Substitutions in an antibody Fv modelled against YhbY

The target is YhbY, an RNA-binding protein involved in ribosome assembly, from Calditrichota. The sequence used, which may be one domain of the protein, is: MLSGKEKRALRAQGNQLRTEIWVGKEGISEGTLKALENSFNTKELVKIKLQENCPLEKQEVADILCRKTRSELVQILGNTILLYRPLPEEQ

The site combines an N-terminal helix, neighbouring strands and loops, and an acidic C-terminal tail. The binder is an antibody Fv with a heavy chain (HC) and a light chain (LC), and its starting sequences are: VH: QVQLVQSGAEVKKPGASVKVSCKASGYLLVIGPVHWVRQAPGQGLEWMGRINIRDGATKYAPRLQDRVTMTRDTSTSTVYMELSSLRSEDTAVYYCARDDKLGGVRRDYWGQGTTVTVSS VL: DVVMTQSPLSLPVTLGQPASISCKSSQSLVNSNGKTFLNWFQQRPGQSPRRLIYEASNRDSGVPDRFSGSGSGTDFTLKISRVEAEDVGVYYCMQFFSSPYTFGQGTRLEIK

Here is the predicted structure of the unmutated complex.
């Protein structure tokens, strides 16, 4: 579980990130989940953007993505969602 | 701007201990591991171990594990490496380093190095 | 311990020419998910090391595109397509597949 101090630090880092994942008119697809998993295989903080045609609410998207990828919500800001998942330790 | 700033050079006698600090300026020794790497004069790089900042969990190189201790102080964004029972072959530059895996810009950060000289 | 062997150990290069550095590990550095646990570092004279390449083939941010990494399993290569004066230094491969993490011996690159 992320502490308030950890979330504040992660939000500061997140300000420098580009969006990697977009959620649009198809909502959350298998492709969306695979793309997010692929991003989390190389980095711990990922920014997602909801496009205007997304049929899902921001909180709903965040809840689904966190559950499906075992990530933690850092921030919802406007139409962006910032998720954190630690990379596995050494092999 | 993120930087890792290490404590100053040390001269020690055999059998003593040294404790090197590594402090993040900017914002972040809250998440992720910090590694310690040393380099004897004219030699290559040797990994000493790492400490996970969140829980303090450590992993040490086996040939140093009886003499090295790594700790962290999250309130000051500082990690420490202590090496005991110093020998002349411990004379080296000691570096702290971390991999920024948080996304966006993938890069590493290294401290400036701390020279430890062990001489009788 | 995983042994990392670099060749050559000394690499004089004419300015503007390509350079290639080999790194071989005593065991495979690829896990079941296909991730390769091999990084390349540069150490310029009098400076701290910096990473050039992570996970065999990915350039770190700010690393010029004349640097590239390739290879898999046990055989890895760092290439510089056109050597510049600022590239002088020592280059290390490092495995982080298993503890302890180990470096190659280093390859000293010099302009001849």
């Amino acid at each position: 579980m992320l502490s308030g101090k950890e979330k504040r630090a992660l939000r500061a880092q997140g300000n420098q990130l580009r969006t990697e994942i977009w959620v649009g008119k198809e909502g959350i697809s298998e492709g969306t989940l695979k793309a997010l998993e692929n991003s989390f295989n190389t980095k711990e903080l990922v920014k997602i953007k909801l496009q205007e045609n997304c049929p899902l609410e921001k909180q709903e998207v965040a809840d689904i993505l966190c559950r499906k990828t075992r990530s933690e919500l850092v921030q919802i800001l406007g139409n962006t969602i910032l998720l954190y998942r630690p990379l596995p330790e050494e092999q | 701007q993120v930087q890792l700033v290490q404590s100053g050079a040390e001269v020690k006698k055999p059998g003593a201990s040294v404790k090197v600090s590594c402090k993040a300026s900017g914002y972040l020794l809250v998440i992720g591991p910090v590694h310690w790497v040393r380099q004897a004069p004219g030699q290559g790089l040797e990994w000493m171990g790492r400490i996970n900042i969140r829980d303090g969990a450590t992993k040490y190189a086996p040939r140093l594990q009886d003499r090295v201790t790594m700790t962290r102080d999250t309130s000051t964004s500082t990690v420490y490496m202590e090496l005991s029972s110093l020998r002349s072959e411990d004379t080296a530059v000691y570096y702290c380093a971390r991999d920024d895996k948080l996304g966006g810009v993938r890069r590493d950060y290294w401290g400036q190095g701390t020279t430890v000289t062990v001489s009788s | 311990d995983v042994v990392m062997t670099q060749s050559p150990l000394s690499l004089p290069v004419t300015l503007g020419q390509p350079a290639s550095i080999s790194c071989k590990s005593s065991q495979s550095l690829v896990n079941s998910n296909g991730k390769t646990f091999l990084n390349w570092f540069q150490q310029r004279p009098g400076q701290s090391p910096r990473r050039l390449i992570y996970e065999a083939s990915n350039r770190d941010s700010g690393v010029p595109d004349r640097f590239s990494g390739s290879g898999s399993g046990t055989d890895f290569t760092l290439k510089i397509s056109r050597v510049e004066a600022e590239d002088v230094g020592v280059y290390y491969c490092m495995q982080f597949f298993s503890s302890p993490y180990t470096f190659g011996q280093g390859t000293r690159l010099e302009i001849k």

Binder residues carry HC or LC and are numbered sequentially along each chain, not by an antibody scheme; residues without a prefix belong to the target. At the start, CDR-H1 lies along the helix at E6, A9, L10 and Q13, while CDR-H3 reaches E44, L45 and Y84. On the tail, HC R50 and HC K59 form salt bridges with E90, and the light chain meets E90 and Q91. All structures, and all judgements of whether a substitution strengthens, weakens or preserves binding, are computed rather than measured.

The first mutant, HC L102D, replaces a CDR-H3 leucine that rests against L10, Q13, L45 and Y84. With this substitution, the binder is predicted to hold the target far less firmly than the starting design, which remains the current lead. No reliable pose emerges for the mutant. The likely cause is the cost of burying a carboxylate in a largely hydrophobic patch.

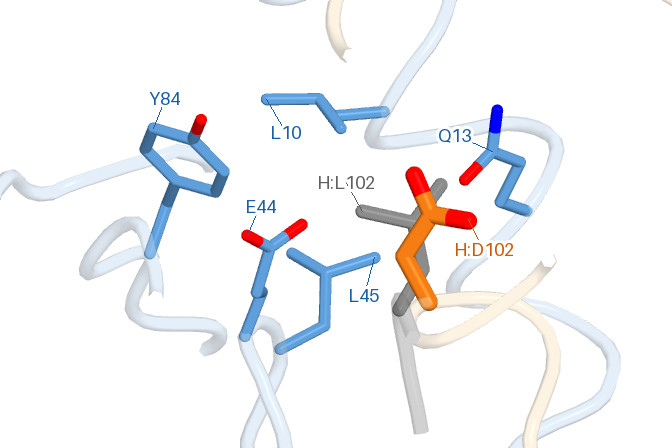
HC L102D, with the old side chain in gray, the new one in orange, and target residues L10, Q13, E44, L45 and Y84 in blue. These views use one predicted model apiece and draw its polar contacts as dashes; the description keeps to bonds found in a majority of the models.

HC I31R alters a CDR-H1 isoleucine that touches E6, L10 and Y84. If it is introduced, binding is expected to stay about the same, and the lead is unchanged. The arginine keeps only the Y84 contact, while HC K101 and LC K35 gain hydrogen bonds to the tail backbone. The position apparently need not touch the helix.

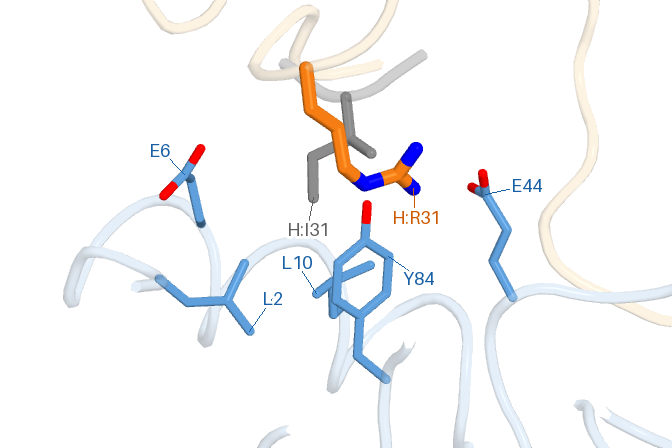
HC I31R with target residues E6, L10 and Y84.

LC F96H changes a CDR-L3 phenylalanine that has no stable contact with the target. If it is engineered into the binder, the target is predicted to find a far tighter partner, and this mutant becomes the current lead. The histidine hydrogen-bonds to the backbone of E89, and HC H35 and HC R50 also engage that glutamate. A polar ring probably accommodates the tail where a phenyl ring offers no hydrogen bond.

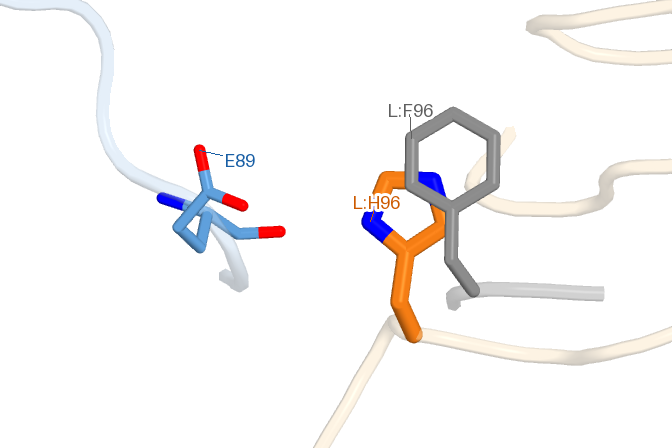
LC F96H with target residue E89.

HC P33A replaces a CDR-H1 proline that now lies against E89. Built from the current lead, the variant is the stronger binder in the prediction and is carried forward. Alanine still touches E89, LC Y101 gains a hydrogen bond to the E89 backbone, and HC K59 settles against E90, although HC Y27 and HC R50 lose their packing against Q13 and E89, respectively. Removing the rigid ring may let the tail seat better.

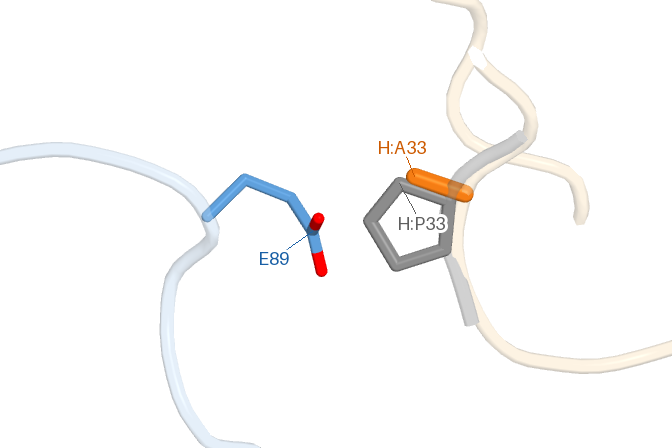
HC P33A with target residue E89.

LC F37L exchanges a CDR-L1 phenylalanine that supports E90 and Q91. Per the model, binding moves sharply downward relative to the current lead, and the substitution is dropped. Leucine touches the same residues, but LC N31 loses its hydrogen bond to Q91 and HC H35 its packing against E89. The flat ring may help position the tail, though these changes hardly explain so large a loss.

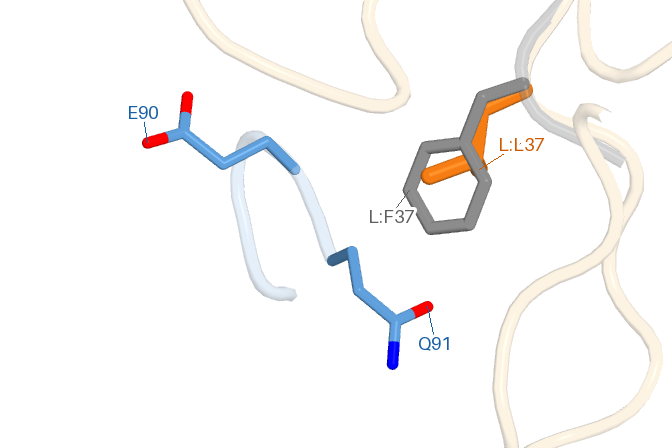
LC F37L with target residues E90 and Q91.

LC Y101R replaces a CDR-L3 tyrosine that hydrogen-bonds to E90 and the E89 backbone while lying against E90. With arginine here, the modelled binder holds the target less firmly, so the tyrosine stays. Arginine keeps the backbone bond and forms a salt bridge with E89, but it leaves E90, which also loses packing from HC K59 and LC F37. The new charge pair seems not to repay the loss around E90.

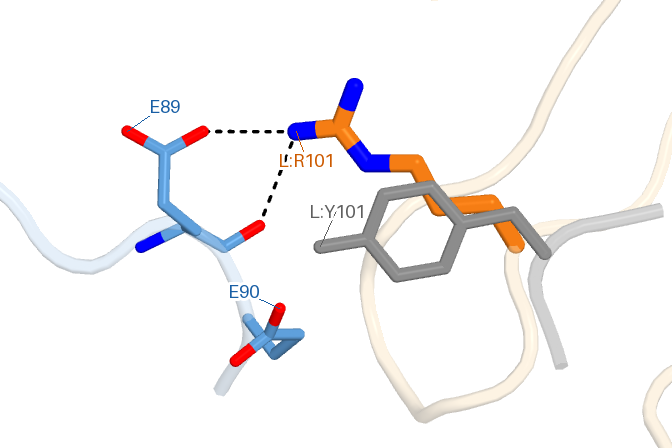
LC Y101R with target residues E89 and E90.

LC H96L replaces the histidine that bonds to the E89 backbone. If it is introduced, binding is predicted to weaken greatly, and the lead stands. The leucine makes a main-chain hydrogen bond with Q91, but E89 loses its contact here, slips from HC A33 and HC H35, and lies near the like-charged HC D99. Since phenylalanine and leucine both fare far worse than histidine, this position probably needs a hydrogen-bonding side chain.

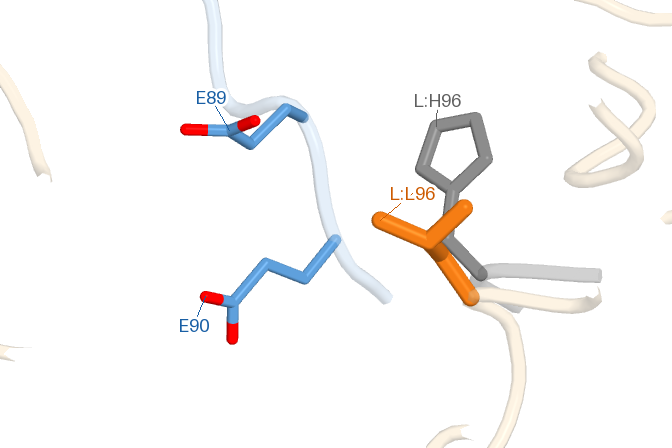
LC H96L with target residues E89 and E90.

LC F37S puts a small polar residue in place of the ring against E90 and Q91. If it is engineered in, the target is expected to find the binder a looser partner, and it is not kept. Serine makes no lasting contact, and HC K59 loses its salt bridge to E90, although LC S32 gains a hydrogen bond to Q91. The tail has presumably lost a supporting surface.

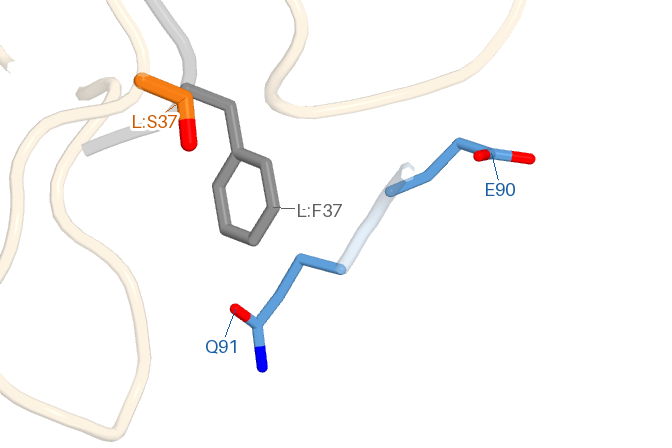
LC F37S with target residues E90 and Q91.

HC G104K adds a long, charged side chain at a CDR-H3 glycine that only grazes L17. The variant is computed to be neither clearly stronger nor weaker than the current lead, which is retained. The lysine sits near the positive R18, and HC L102 loses its contact with Q13 and its main-chain bond to L45. These changes look unfavorable, so the contacts do not explain the tolerance.

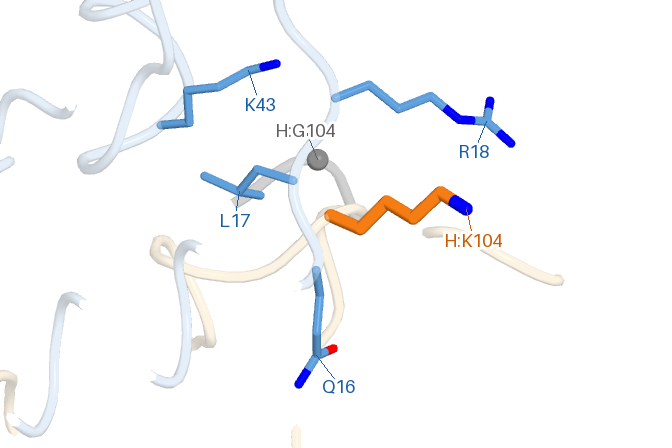
HC G104K with target residues Q16, L17, R18 and K43.

HC R54V removes a CDR-H2 arginine that hydrogen-bonds to the M1 backbone and lies against E6 in a salt bridge. Modelled binding moves downward, and the arginine is kept. Valine merely brushes E6, while HC Y27 regains contact with Q13. A short, neutral side chain probably lacks both the reach and the charge that suit the acidic start of this helix.

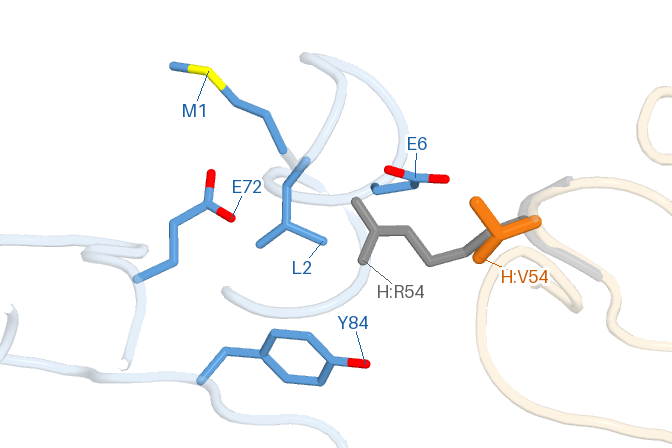
HC R54V with target residues M1, L2, E6 and E72.

HC I31V trims one carbon from the isoleucine that touches E6, L10 and Y84. With valine, the binder is predicted to hold the target more firmly, and this mutant becomes the current lead. Valine touches only Y84, but HC V30 now reaches A9, HC R54 reaches L2, and HC K101 bonds to the P88 backbone. Arginine shed the same helix contacts without benefit, so the gain may come from a smaller side chain letting its neighbours settle.

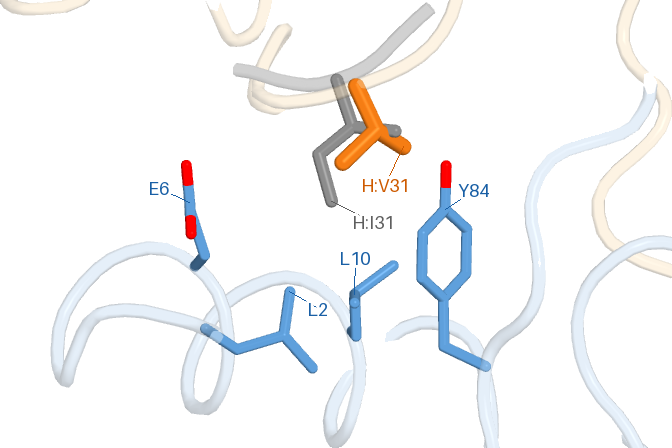
HC I31V with target residues L2, E6, L10 and Y84.

LC F97L alters a CDR-L3 phenylalanine that rests on Q91 and shares a main-chain hydrogen bond with it. If it is introduced, predicted binding stays about the same, and the lead does not change. Leucine preserves both interactions, which suggests that an aromatic ring is unnecessary here.

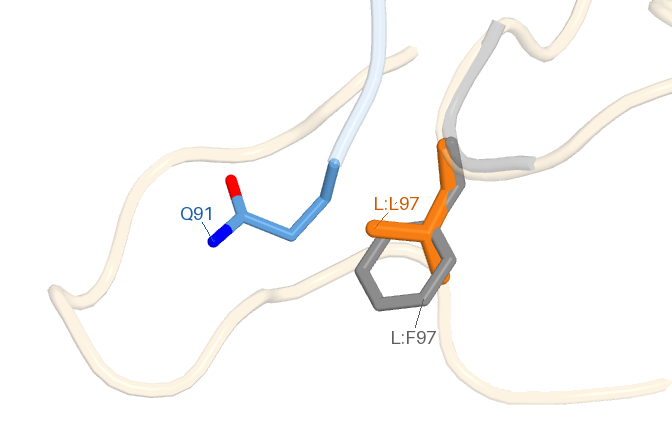
LC F97L with target residue Q91.

HC H35R replaces a CDR-H1 histidine that touches and hydrogen-bonds to E89. If it is engineered in, the target is expected to find an essentially unchanged partner, so the lead is kept. Arginine makes no persistent contact despite its complementary charge, and LC Y101 also lets go of E89. These particular interactions appear dispensable, although the contacts do not show what compensates for them.

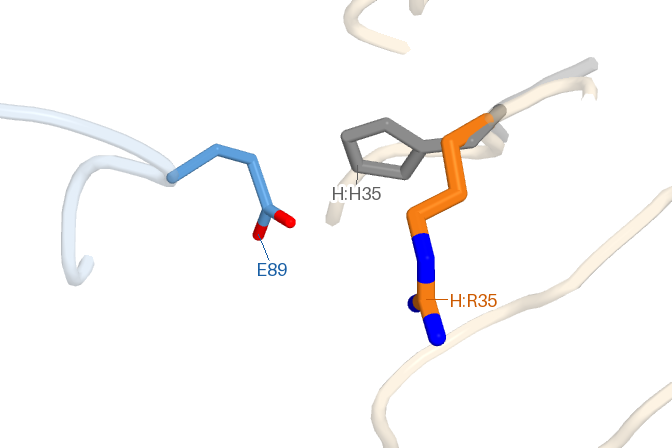
HC H35R with target residue E89.

LC Y101R is next made in the lead carrying HC V31, where the tyrosine lies against both E89 and E90 and hydrogen-bonds to each. This variant is the weaker binder by prediction and is set aside. Arginine again trades the E90 contacts for a salt bridge with E89, and LC F37 again parts from E90. The agreement between backgrounds suggests that the tyrosine's fit against E90 matters more than added positive charge.

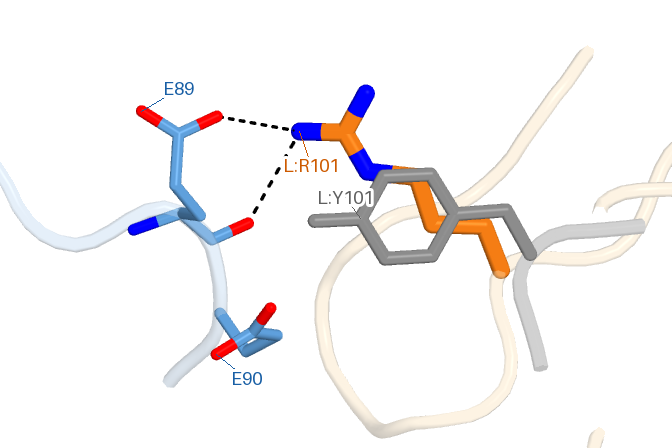
LC Y101R with target residues E89 and E90.

LC F37S is also made in this lead, whose phenylalanine still supports E90 and Q91. Per the model, binding moves downward, and the lead stands. Serine again loses touch with the target while LC S32 bonds to Q91, and HC H35, HC K59 and HC K101 each give up an interaction with the tail. The effect of removing the ring thus seems to spread to the heavy chain.

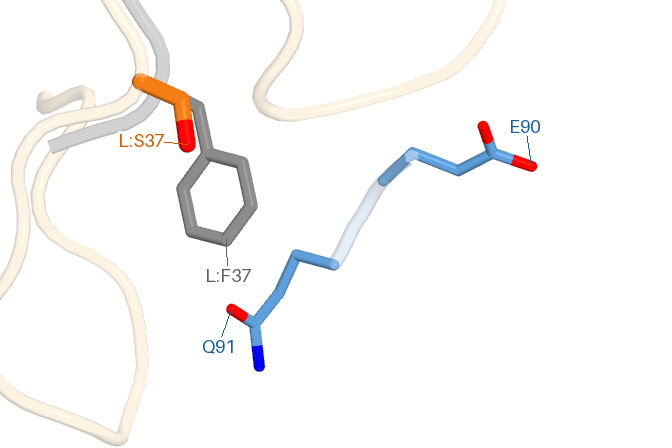
LC F37S with target residues E90 and Q91.

HC G103P places proline at a CDR-H3 glycine in faint contact with L17, K43 and L45. With it, the binder is predicted to hold the target far less firmly, and glycine is retained. Proline only skims Q13 and L17, and HC R106 gains a bond to the T42 backbone, but HC K101 loses its bonds to the L87 and P88 backbone. Proline's restricted geometry probably distorts the loop that presents HC K101 and HC L102.

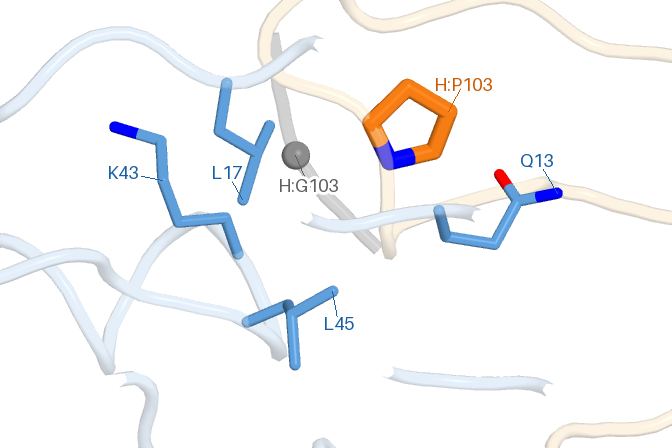
HC G103P with target residues Q13, L17, K43 and L45.

HC K101L replaces a CDR-H3 lysine that lies against E44 and L87, shares a main-chain bond with E44, hydrogen-bonds to the L87 and P88 backbone, and forms a salt bridge with E89. If it is introduced, binding is expected to weaken greatly, so it is not adopted. Leucine keeps the packing and the main-chain bond but none of the polar links to the tail. This points to the lysine's charged amino group as the important feature.

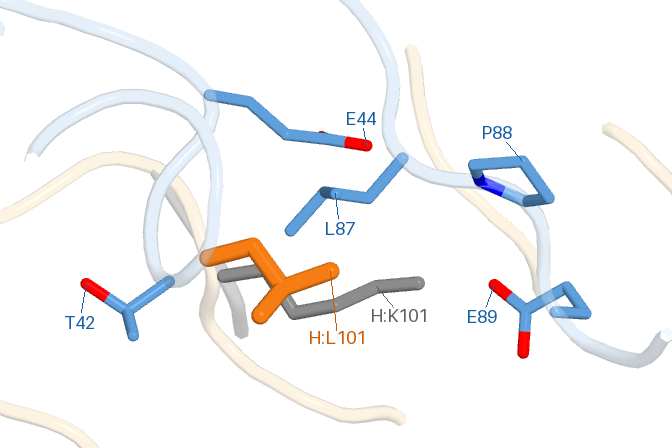
HC K101L with target residues E44, L87, P88 and E89.

LC F37H substitutes a smaller, polar ring for the phenylalanine against E90 and Q91. If it is engineered in, the target is predicted to find a looser partner, and phenylalanine stays. Histidine touches only Q91, LC N31 loses its bond to that residue, and packing around E89 thins. All three replacements suggest that the full phenyl ring best supports the tail, though the contacts do not explain why leucine fares worst.

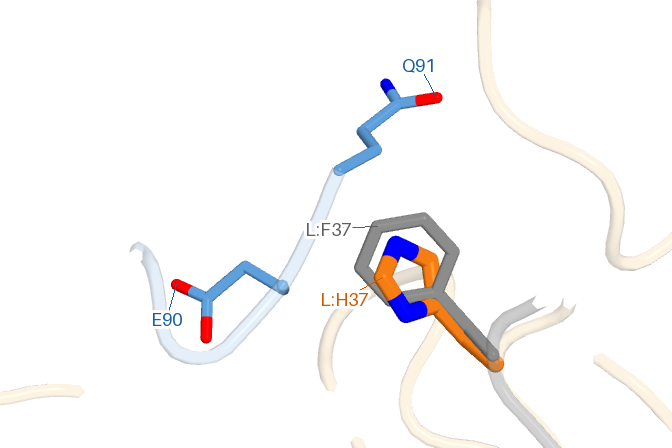
LC F37H with target residues E90 and Q91.

The best design of the series carries HC P33A/I31V and LC F96H. Its interface is modelled with confidence, and it is predicted to bind far better than the start. Its sequences are: VH: QVQLVQSGAEVKKPGASVKVSCKASGYLLVVGAVHWVRQAPGQGLEWMGRINIRDGATKYAPRLQDRVTMTRDTSTSTVYMELSSLRSEDTAVYYCARDDKLGGVRRDYWGQGTTVTVSS VL: DVVMTQSPLSLPVTLGQPASISCKSSQSLVNSNGKTFLNWFQQRPGQSPRRLIYEASNRDSGVPDRFSGSGSGTDFTLKISRVEAEDVGVYYCMQHFSSPYTFGQGTRLEIK

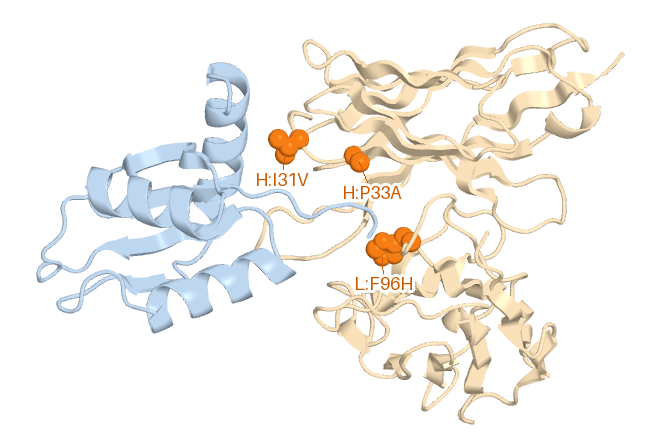
The whole final complex, with the target in pale blue, the binder in pale orange, and the side chains of HC P33A/I31V and LC F96H as orange spheres.

The predictions favor a binder that covers the hydrophobic patch on the body of YhbY while holding its acidic tail. On the body, they favor a hydrophobic side chain at HC 102 against L10, L45 and Y84, a compact valine at HC 31, and a long, positive arginine at HC 54 beside E6. Along the tail, they favor lysine at HC 101, a hydrogen-bonding histidine at LC 96, a small alanine at HC 33, and the aromatic rings of LC F37 and LC Y101 around E90. The substitutions tried at LC 97, HC 35 and HC 104 make little predicted difference.

The changes to avoid, by the same predictions, are an acid at HC 102, proline at HC 103, purely hydrophobic side chains at HC 54, HC 101 or LC 96, and replacement of LC F37 or LC Y101. Although the site is rich in glutamate, no added arginine or lysine improves modelled binding, so positive charge appears useful only where it is placed to meet a partner without displacing other contacts.